Researcher: The target is the death-on-curing protein from Companilactobacillus.

Target sequence: MKNMENKLEKLTYDQIVAIHLAINDSEEITFSEKRLQSNVEFLNQFDNLNVYLTHLFCTIICDDIFAKDNIQTAIVAMDFFLRRNGYCLDLANKEEHKTIMDLVKTIQDSRELKKTELNYIQSRLADCVHPYSD

Starting nanobody, numbered sequentially along the chain: QVQLVESGGGSAQPGGSLRLSCAVSGSLFNIIAMGWFRQAPGKQRELVARIFTGTGLTNYADSVKGRFTISRDNGWNTVYLQSNSLKPEDSAVYYCNVADIDTPGGSLEQYWGQGTQVTVSS

The predicted pose of the binder on its target:
Amino acid sequence: MKNMENKLEKLTYDQIVAIHLAINDSEEITFSEKRLQSNVEFLNQFDNLNVYLTHLFCTIICDDIFAKDNIQTAIVAMDFFLRRNGYCLDLANKEEHKTIMDLVKTIQDSRELKKTELNYIQSRLADCVHPYSD
Amino acid sequence: QVQLVESGGGSAQPGGSLRLSCAVSGSLFNIIAMGWFRQAPGKQRELVARIFTGTGLTNYADSVKGRFTISRDNGWNTVYLQSNSLKPEDSAVYYCNVADIDTPGGSLEQYWGQGTQVTVSS
């Protein structure tokens, strides 16, 4: 609540597609435009940084938005979102990199992410989020 | 206007090294990746190496893994490719690439250098 003056800069549909295109070297990409649009509208309800981040990560991975490269798209999307809001990931840190990849496995192994699982993922992601210095 | 200027190309002996540099200038909004592609005669342009901003994640073509290293300066004004253990198969025109997301529209914009020739003797 104290960050009302620092409105959360959320990702748009076009930004998520652009991130995926930057990762995928193919000229043809396959994805459900309707599903991505619905996911973006769903994400727009969240105004807390950590809550938004968690759902962004989970929706790209769980819903298989793209035909391939969803894991890397989700990671780059998280970092892009964080940097626009004054934060970043540090994947050079081996423990934090492993934490994120373990969360990918948790998300992929789940049929349906319940509140307890989402809270766990949120807590572990928050440990990997750092202020963007200079 | 965005400009990418490559340097450091030239001729090398097999087993030799070259360091490619790409100076980036102009108005960019949100750089998400910088990289190097190459194109040999009669072949399609292929990714050689890419580095993502912030995280430092890198991608390398299998053919250069362990031999080439991508890096950049702290200001993201220059990207480098340290190309070691060069082989004749590495001969190509090398292009610098920057991927930028245009805010507020969110369009992916890709910028390319004019290319620098790398020739490794057979």
């Amino acid at each position: 609540m104290k960050n009302m003056e620092n409105k959360l800069e959320k990702l748009t549909y076009d930004q998520i597609v652009a991130i995926h295109l930057a990762i995928n070297d193919s000229e043809e990409i396959t994805f459900s435009e309707k599903r991505l649009q619905s996911n973006v509208e769903f994400l727009n309800q969240f105004d807390n940084l950590n809550v938004y981040l968690t759902h962004l990560f989970c929706t790209i991975i769980c819903d298989d938005i793209f035909a391939k490269d969803n894991i890397q798209t989700a990671i780059v999307a998280m970092d892009f979102f964080l940097r626009r809001n004054g934060y970043c990931l540090d994947l050079a840190n081996k423990e934090e990199h492993k934490t994120i990849m373990d969360l990918v496995k948790t998300i992929q192994d789940s049929r349906e992410l319940k509140k307890t699982e989402l809270n766990y993922i949120q807590s572990r992601l928050a440990d990997c989020v750092h202020p963007y210095s200079d | 206007q965005v400009q990418l200027v490559e340097s450091g190309g030239g001729s090398a002996q097999p087993g030799g090294s070259l360091r490619l540099s790409c100076a980036v200038s102009g108005s960019l909004f949100n750089i998400i990746a910088m990289g190097w592609f190459r194109q040999a005669p009669g072949k399609q342009r292929e990714l050689v190496a890419r580095i993502f901003t912030g995280t430092g994640l890198t991608n390398y073509a299998d053919s250069v893994k362990g031999r080439f290293t991508i890096s950049r300066d702290n200001g993201w004004n220059t990207v480098y490719l340290q190309s070691n253990s060069l082989k004749p198969e590495d001969s190509a025109v090398y292009y610098c690439n920057v991927a930028d997301i245009d805010t507020p529209g969110g369009s992916l914009e890709q910028y390319w250098g004019q290319g620098t020739q790398v020739t490794v003797s057979s």

Modeller: Every structure and outcome here is a model's prediction, plausible but unverified by measurement.

Researcher: The binder's Gly106, in CDR3, grazes the target's Asp14, Gln15 and Ala18. How does Gly106→Arg affect the predicted favourability of binding?

Modeller: It goes down sharply, and no reliable pose emerges. A long side chain may not fit against this helix.

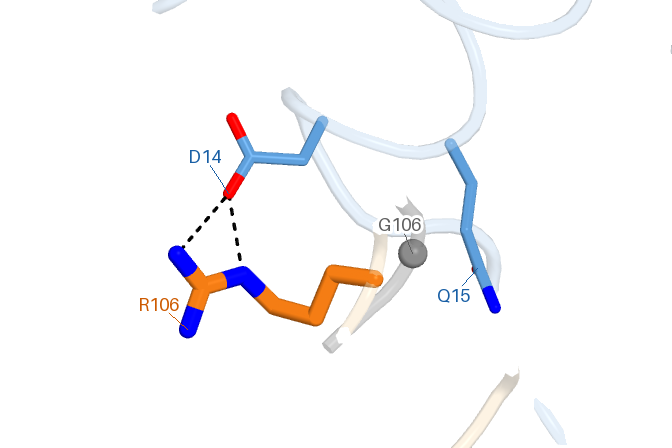
Gly106→Arg near the target's Asp14 and Gln15, with the old side chain gray, the new one orange and target residues blue. Each close-up shows one of several predicted models, with close polar atoms joined by dashes; some don't hold up in repeat predictions, and the text doesn't count them.

Researcher: Evaluate Gly106→Tyr at the same spot: better binder, worse or equivalent?

Modeller: A far worse binder, as modelled, again with no trustworthy pose. Tyrosine is uncharged, so bulk is the likelier shared problem.

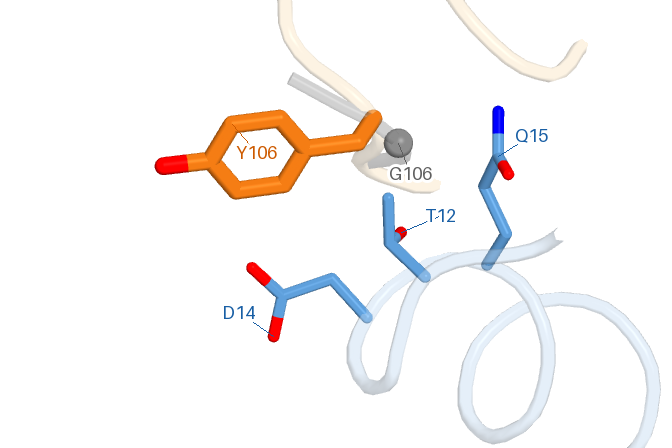
Gly106→Tyr near the target's Thr12, Asp14 and Gln15.

Researcher: Ala99, in CDR3, only brushes the target's Ala22. Does Ala99→Lys show enhanced predicted affinity?

Modeller: Yes, enhanced, and this becomes the incumbent. Lysine rests against Ala22 and forms a salt bridge with the target's Asp25, probably by reaching a charge that alanine cannot. The binder's Ile32 also moves from Ala22 and Phe80 to Val76, while its Phe52 picks up Ala22.

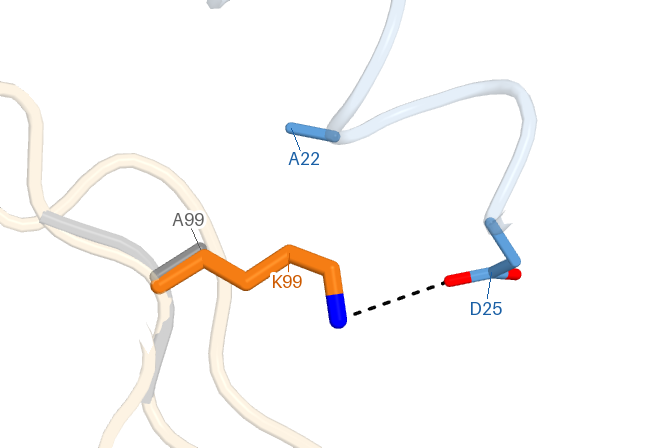
Ala99→Lys with the target's Ala22 and Asp25.

Researcher: Arg50, in CDR2, pairs with the target's Asp25 and hydrogen-bonds to its Ile23 backbone. Give me a call on Arg50→Tyr: keep, cut or indifferent?

Modeller: Cut; predicted binding worsens. Tyrosine only skims Asp25, losing both salt bridge and hydrogen bond. That acidic loop residue seems to want a positive partner here even with Lys99 present.

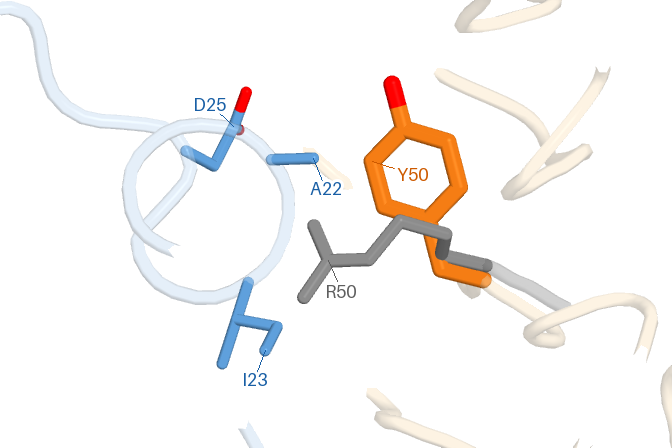
Arg50→Tyr with the target's Ala22, Ile23 and Asp25.

Researcher: Thr55, in CDR2, lies against the target's Asp79 and Leu91. What happens if we go with Thr55→Ile?

Modeller: Computed binding is roughly unchanged, so threonine stays. Isoleucine adds packing with Val76 and Leu89 and a backbone-to-backbone hydrogen bond with Leu91. The binder's Leu57 loses Leu91, however, which may cancel the gain.

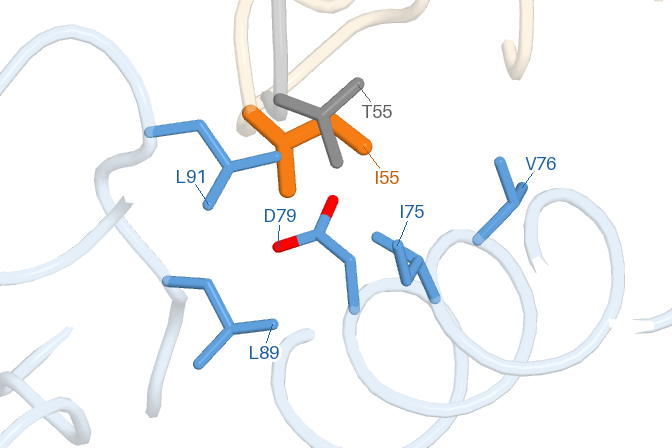
Thr55→Ile with the target's Ile75, Val76, Asp79, Leu89 and Leu91.

Researcher: Leu108, in CDR3, covers the target's Ala18, Leu21 and Ala22. Does Leu108→Trp improve predicted binding?

Modeller: No, it makes it worse. Tryptophan keeps those partners, reaches Asp25 and hydrogen-bonds to the Ser26 backbone, while the binder's Phe52 trades Ala22 for Gln72. The contacts don't readily explain the decline.

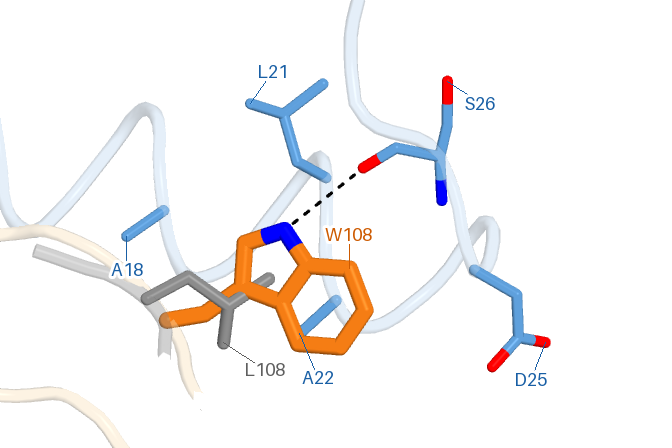
Leu108→Trp with the target's Ala18, Leu21, Ala22, Asp25 and Ser26.

Researcher: How does Leu108→Gly, on that same patch, affect the favourability of binding?

Modeller: It falls steeply in the prediction. Glycine is left with only a glancing touch on the target's Ala22, and the pose shifts. The binder's Lys99 gains a hydrogen bond to the Ala22 backbone, but that apparently cannot replace leucine's cover of a hydrophobic helix face.

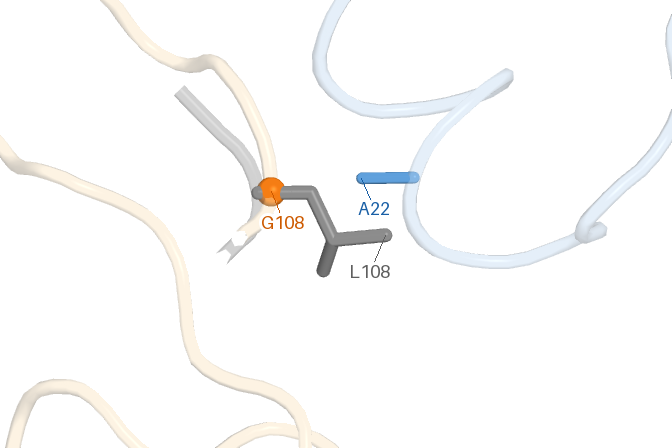
Leu108→Gly near the target's Ala22, with the old binder laid onto the new pose.

Researcher: Ile31, in CDR1, has no persistent contact with the target. Evaluate Ile31→Gln: better, worse or equivalent?

Modeller: A better predicted binder, and the new incumbent, carrying Lys99 along. Glutamine makes no lasting contact either, but the binder's Arg50 now leans on the target's Ile23, and its Asn59 hydrogen-bonds to Gln72. The effect looks indirect, and its cause is unclear.

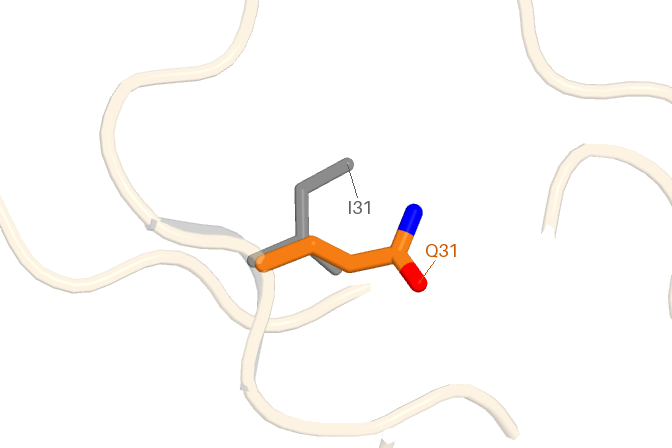
Ile31→Gln, with no target residue close enough to be drawn.

Researcher: Take Asn59, in CDR2, with that bond to the target's Gln72. Does Asn59→Gln show enhanced affinity over the incumbent?

Modeller: No, predicted affinity is comparable, so asparagine stays. The longer amide bonds to the target's Ile23 backbone instead, and the binder's Arg50 loses its packing there. Exchanging hydrogen-bond partners seems to come out even.

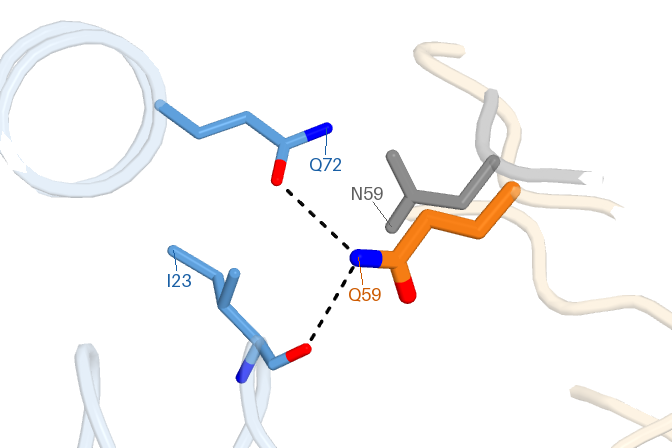
Asn59→Gln with the target's Ile23 and Gln72.

Researcher: Leu57, in CDR2, now sits against the target's Ile75 and Leu91. Your call on Leu57→Asn?

Modeller: Cut; modelled binding worsens greatly. Asparagine only brushes Gln72, Ile75, Leu91 and His97. Though similar in size, a polar amide is probably a poor match for the greasy side chains that leucine meets.

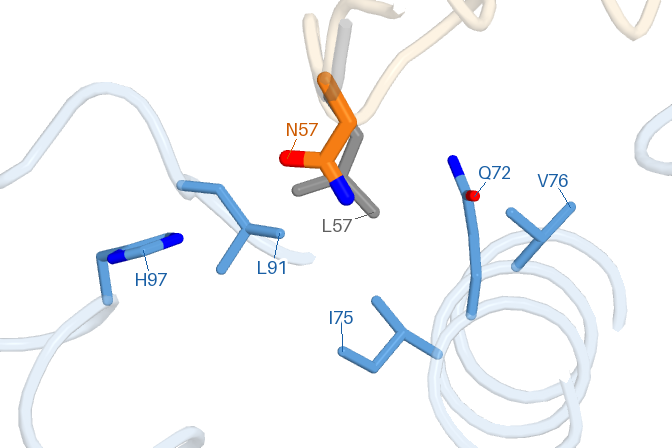
Leu57→Asn with the target's Gln72, Ile75, Val76, Leu91 and His97.

Researcher: Leu108 still covers the target's Ala18, Leu21 and Ala22. What happens with Leu108→Trp now that Gln31 is in place?

Modeller: Predicted binding gets weaker again. Tryptophan reaches Asp25 and the Ser26 backbone but leaves Ala18. CDR1 gains contacts with the target's Arg83 and Arg84, while the binder's Asn30 stops packing against Phe80 and its Arg50 against Ile23. In both backgrounds, the large ring may disturb how the other loops sit.

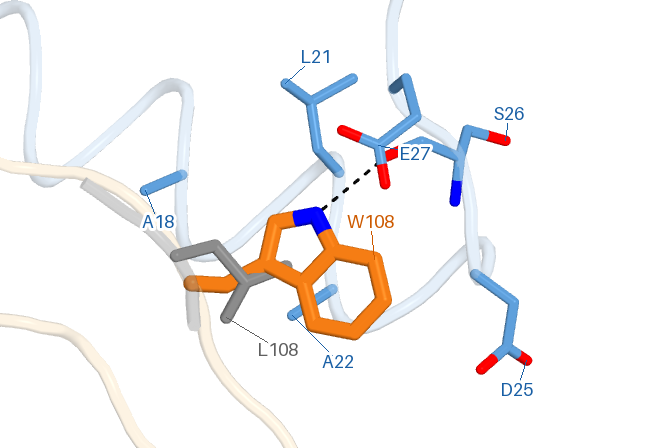
Leu108→Trp with the target's Ala18, Leu21, Ala22, Asp25, Ser26 and Glu27.

Researcher: Back to Gly106, lightly touching the target's Asp14, Gln15 and Ala18. Does Gly106→Asp improve binding?

Modeller: No, the prediction is roughly neutral, so glycine stays. Aspartate hydrogen-bonds to Thr12 and Gln15 and nestles against Asp14 and Gln15. CDR1 gains bonds to the target's Arg83 and Arg84, but the binder's Asn30 loses Phe80 and its Asn59 loses Gln72. A short polar side chain seems to fit where bulky ones did not.

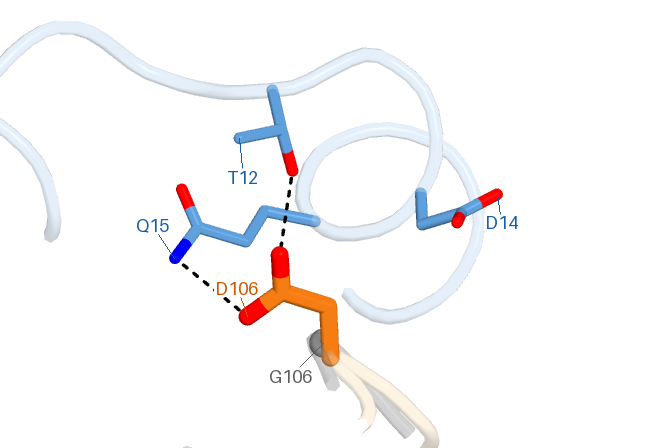
Gly106→Asp with the target's Thr12, Asp14 and Gln15.

Researcher: Phe52, in CDR2, spans the target's Ala22, Ile23 and Val76. How does Phe52→Leu affect the favourability of binding?

Modeller: It is predicted to go down. Leucine holds only Val76. The binder's Asn59 also loses Gln72, and its framework residue Phe37 loses Asp25. The broad ring probably bridges these helices in a way that leucine cannot.

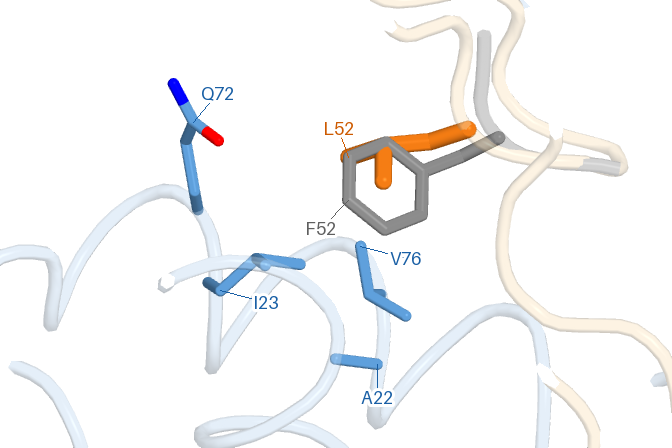
Phe52→Leu with the target's Ala22, Ile23, Gln72 and Val76.

Researcher: Lys99 rests on the target's Ala22 and pairs with Asp25. Evaluate the reversal, Lys99→Ala.

Modeller: A worse predicted binder. The salt bridge disappears, alanine scarcely reaches Ala22, and the binder's Arg50 no longer packs against Ile23. Lysine appears to earn its place with Gln31 present too.

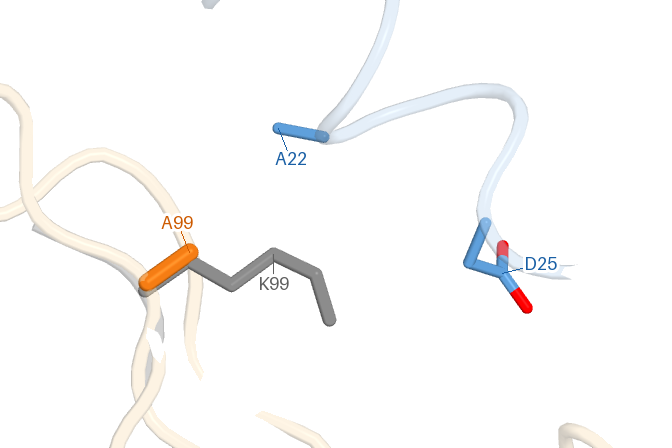
Lys99→Ala with the target's Ala22 and Asp25.

Researcher: Asn59 still hydrogen-bonds to the target's Gln72. Does Asn59→Leu show enhanced predicted affinity?

Modeller: No, diminished. Leucine merely grazes Ile23. The binder's Arg50 loses its Ile23 packing, but that also happened harmlessly with glutamine, so the likelier cost is a side chain that cannot hydrogen-bond.

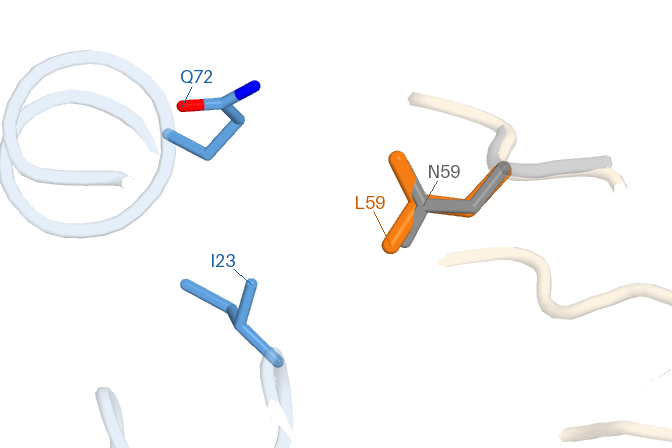
Asn59→Leu with the target's Ile23 and Gln72.

Researcher: Arg50 packs against the target's Ile23, bonds to its backbone and pairs with Asp25. Keep, cut or indifferent on Arg50→Lys?

Modeller: Indifferent; computed binding is flat, and arginine stays. Lysine preserves all of that and adds a hydrogen bond to the Ala22 backbone. Set beside tyrosine, this suggests that a flexible, positive side chain is what matters.

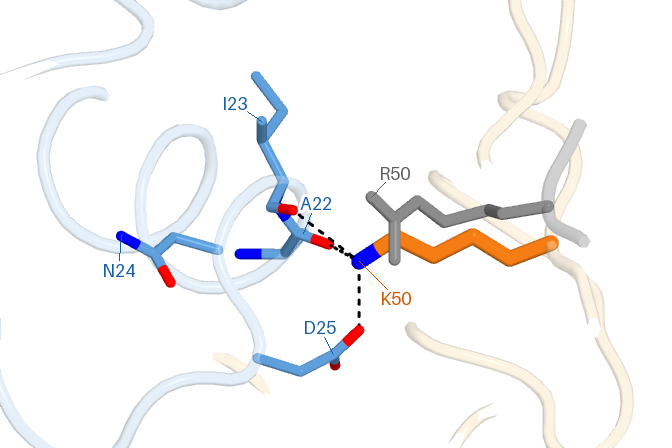
Arg50→Lys with the target's Ala22, Ile23, Asn24 and Asp25.

Researcher: Gly54, in CDR2, makes faint contact with the target's Asp79, Arg83 and Leu89. What happens if we go with Gly54→Arg?

Modeller: Predicted binding gets much weaker. Arginine hydrogen-bonds to the target's Tyr132 but presses against Arg83, bringing like charges together. Repulsion is a likely cause, though losing glycine's backbone freedom could contribute.

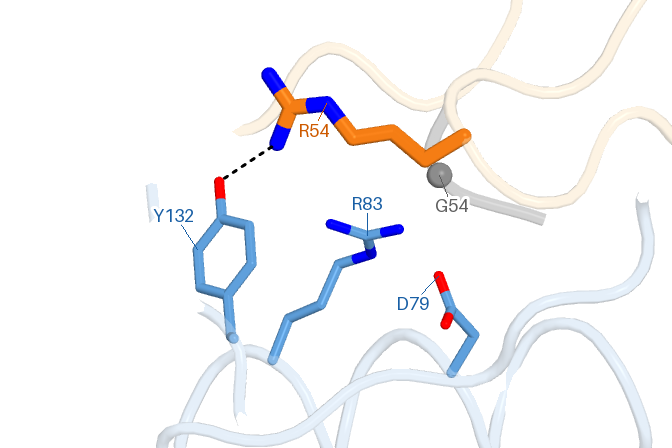
Gly54→Arg with the target's Asp79, Arg83 and Tyr132.

Researcher: Which design is best overall?

Modeller: The incumbent with the mutations Ala99→Lys and Ile31→Gln. It is predicted to bind far better than the starting nanobody, with a confidently modelled interface.

Its sequence is: QVQLVESGGGSAQPGGSLRLSCAVSGSLFNQIAMGWFRQAPGKQRELVARIFTGTGLTNYADSVKGRFTISRDNGWNTVYLQSNSLKPEDSAVYYCNVKDIDTPGGSLEQYWGQGTQVTVSS

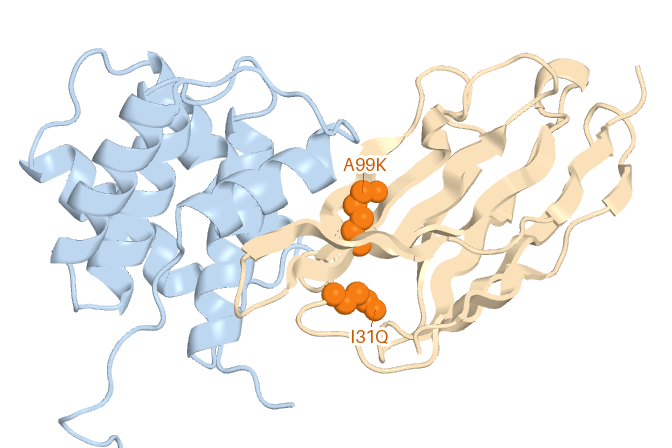
The whole final complex, with the target pale blue, the binder pale orange and the side chains that differ from the start as orange spheres.

Researcher: What does this target want from a binder?

Modeller: The predictions favour positive charge around the target's Asp25, from lysine at binder position 99 and arginine or lysine at 50. They also favour well-fitted hydrophobic side chains: Leu108 on the target's Ala18, Leu21 and Ala22, Phe52 across Ala22, Ile23 and Val76, and Leu57 against Ile75 and Leu91. The binder's Ile101 meets Ala18, Ile19 and Phe80, though no step tests it.

Binder position 59 prefers a hydrogen-bonding amide, 55 accepts threonine or isoleucine, and glutamine beats isoleucine at 31 without a steady contact of its own. The predictions argue against bulk at 106, arginine at 54 beside the target's Arg83, a polar amide at 57, and either glycine or tryptophan at 108. Extra contacts alone are no guarantee of better predicted binding.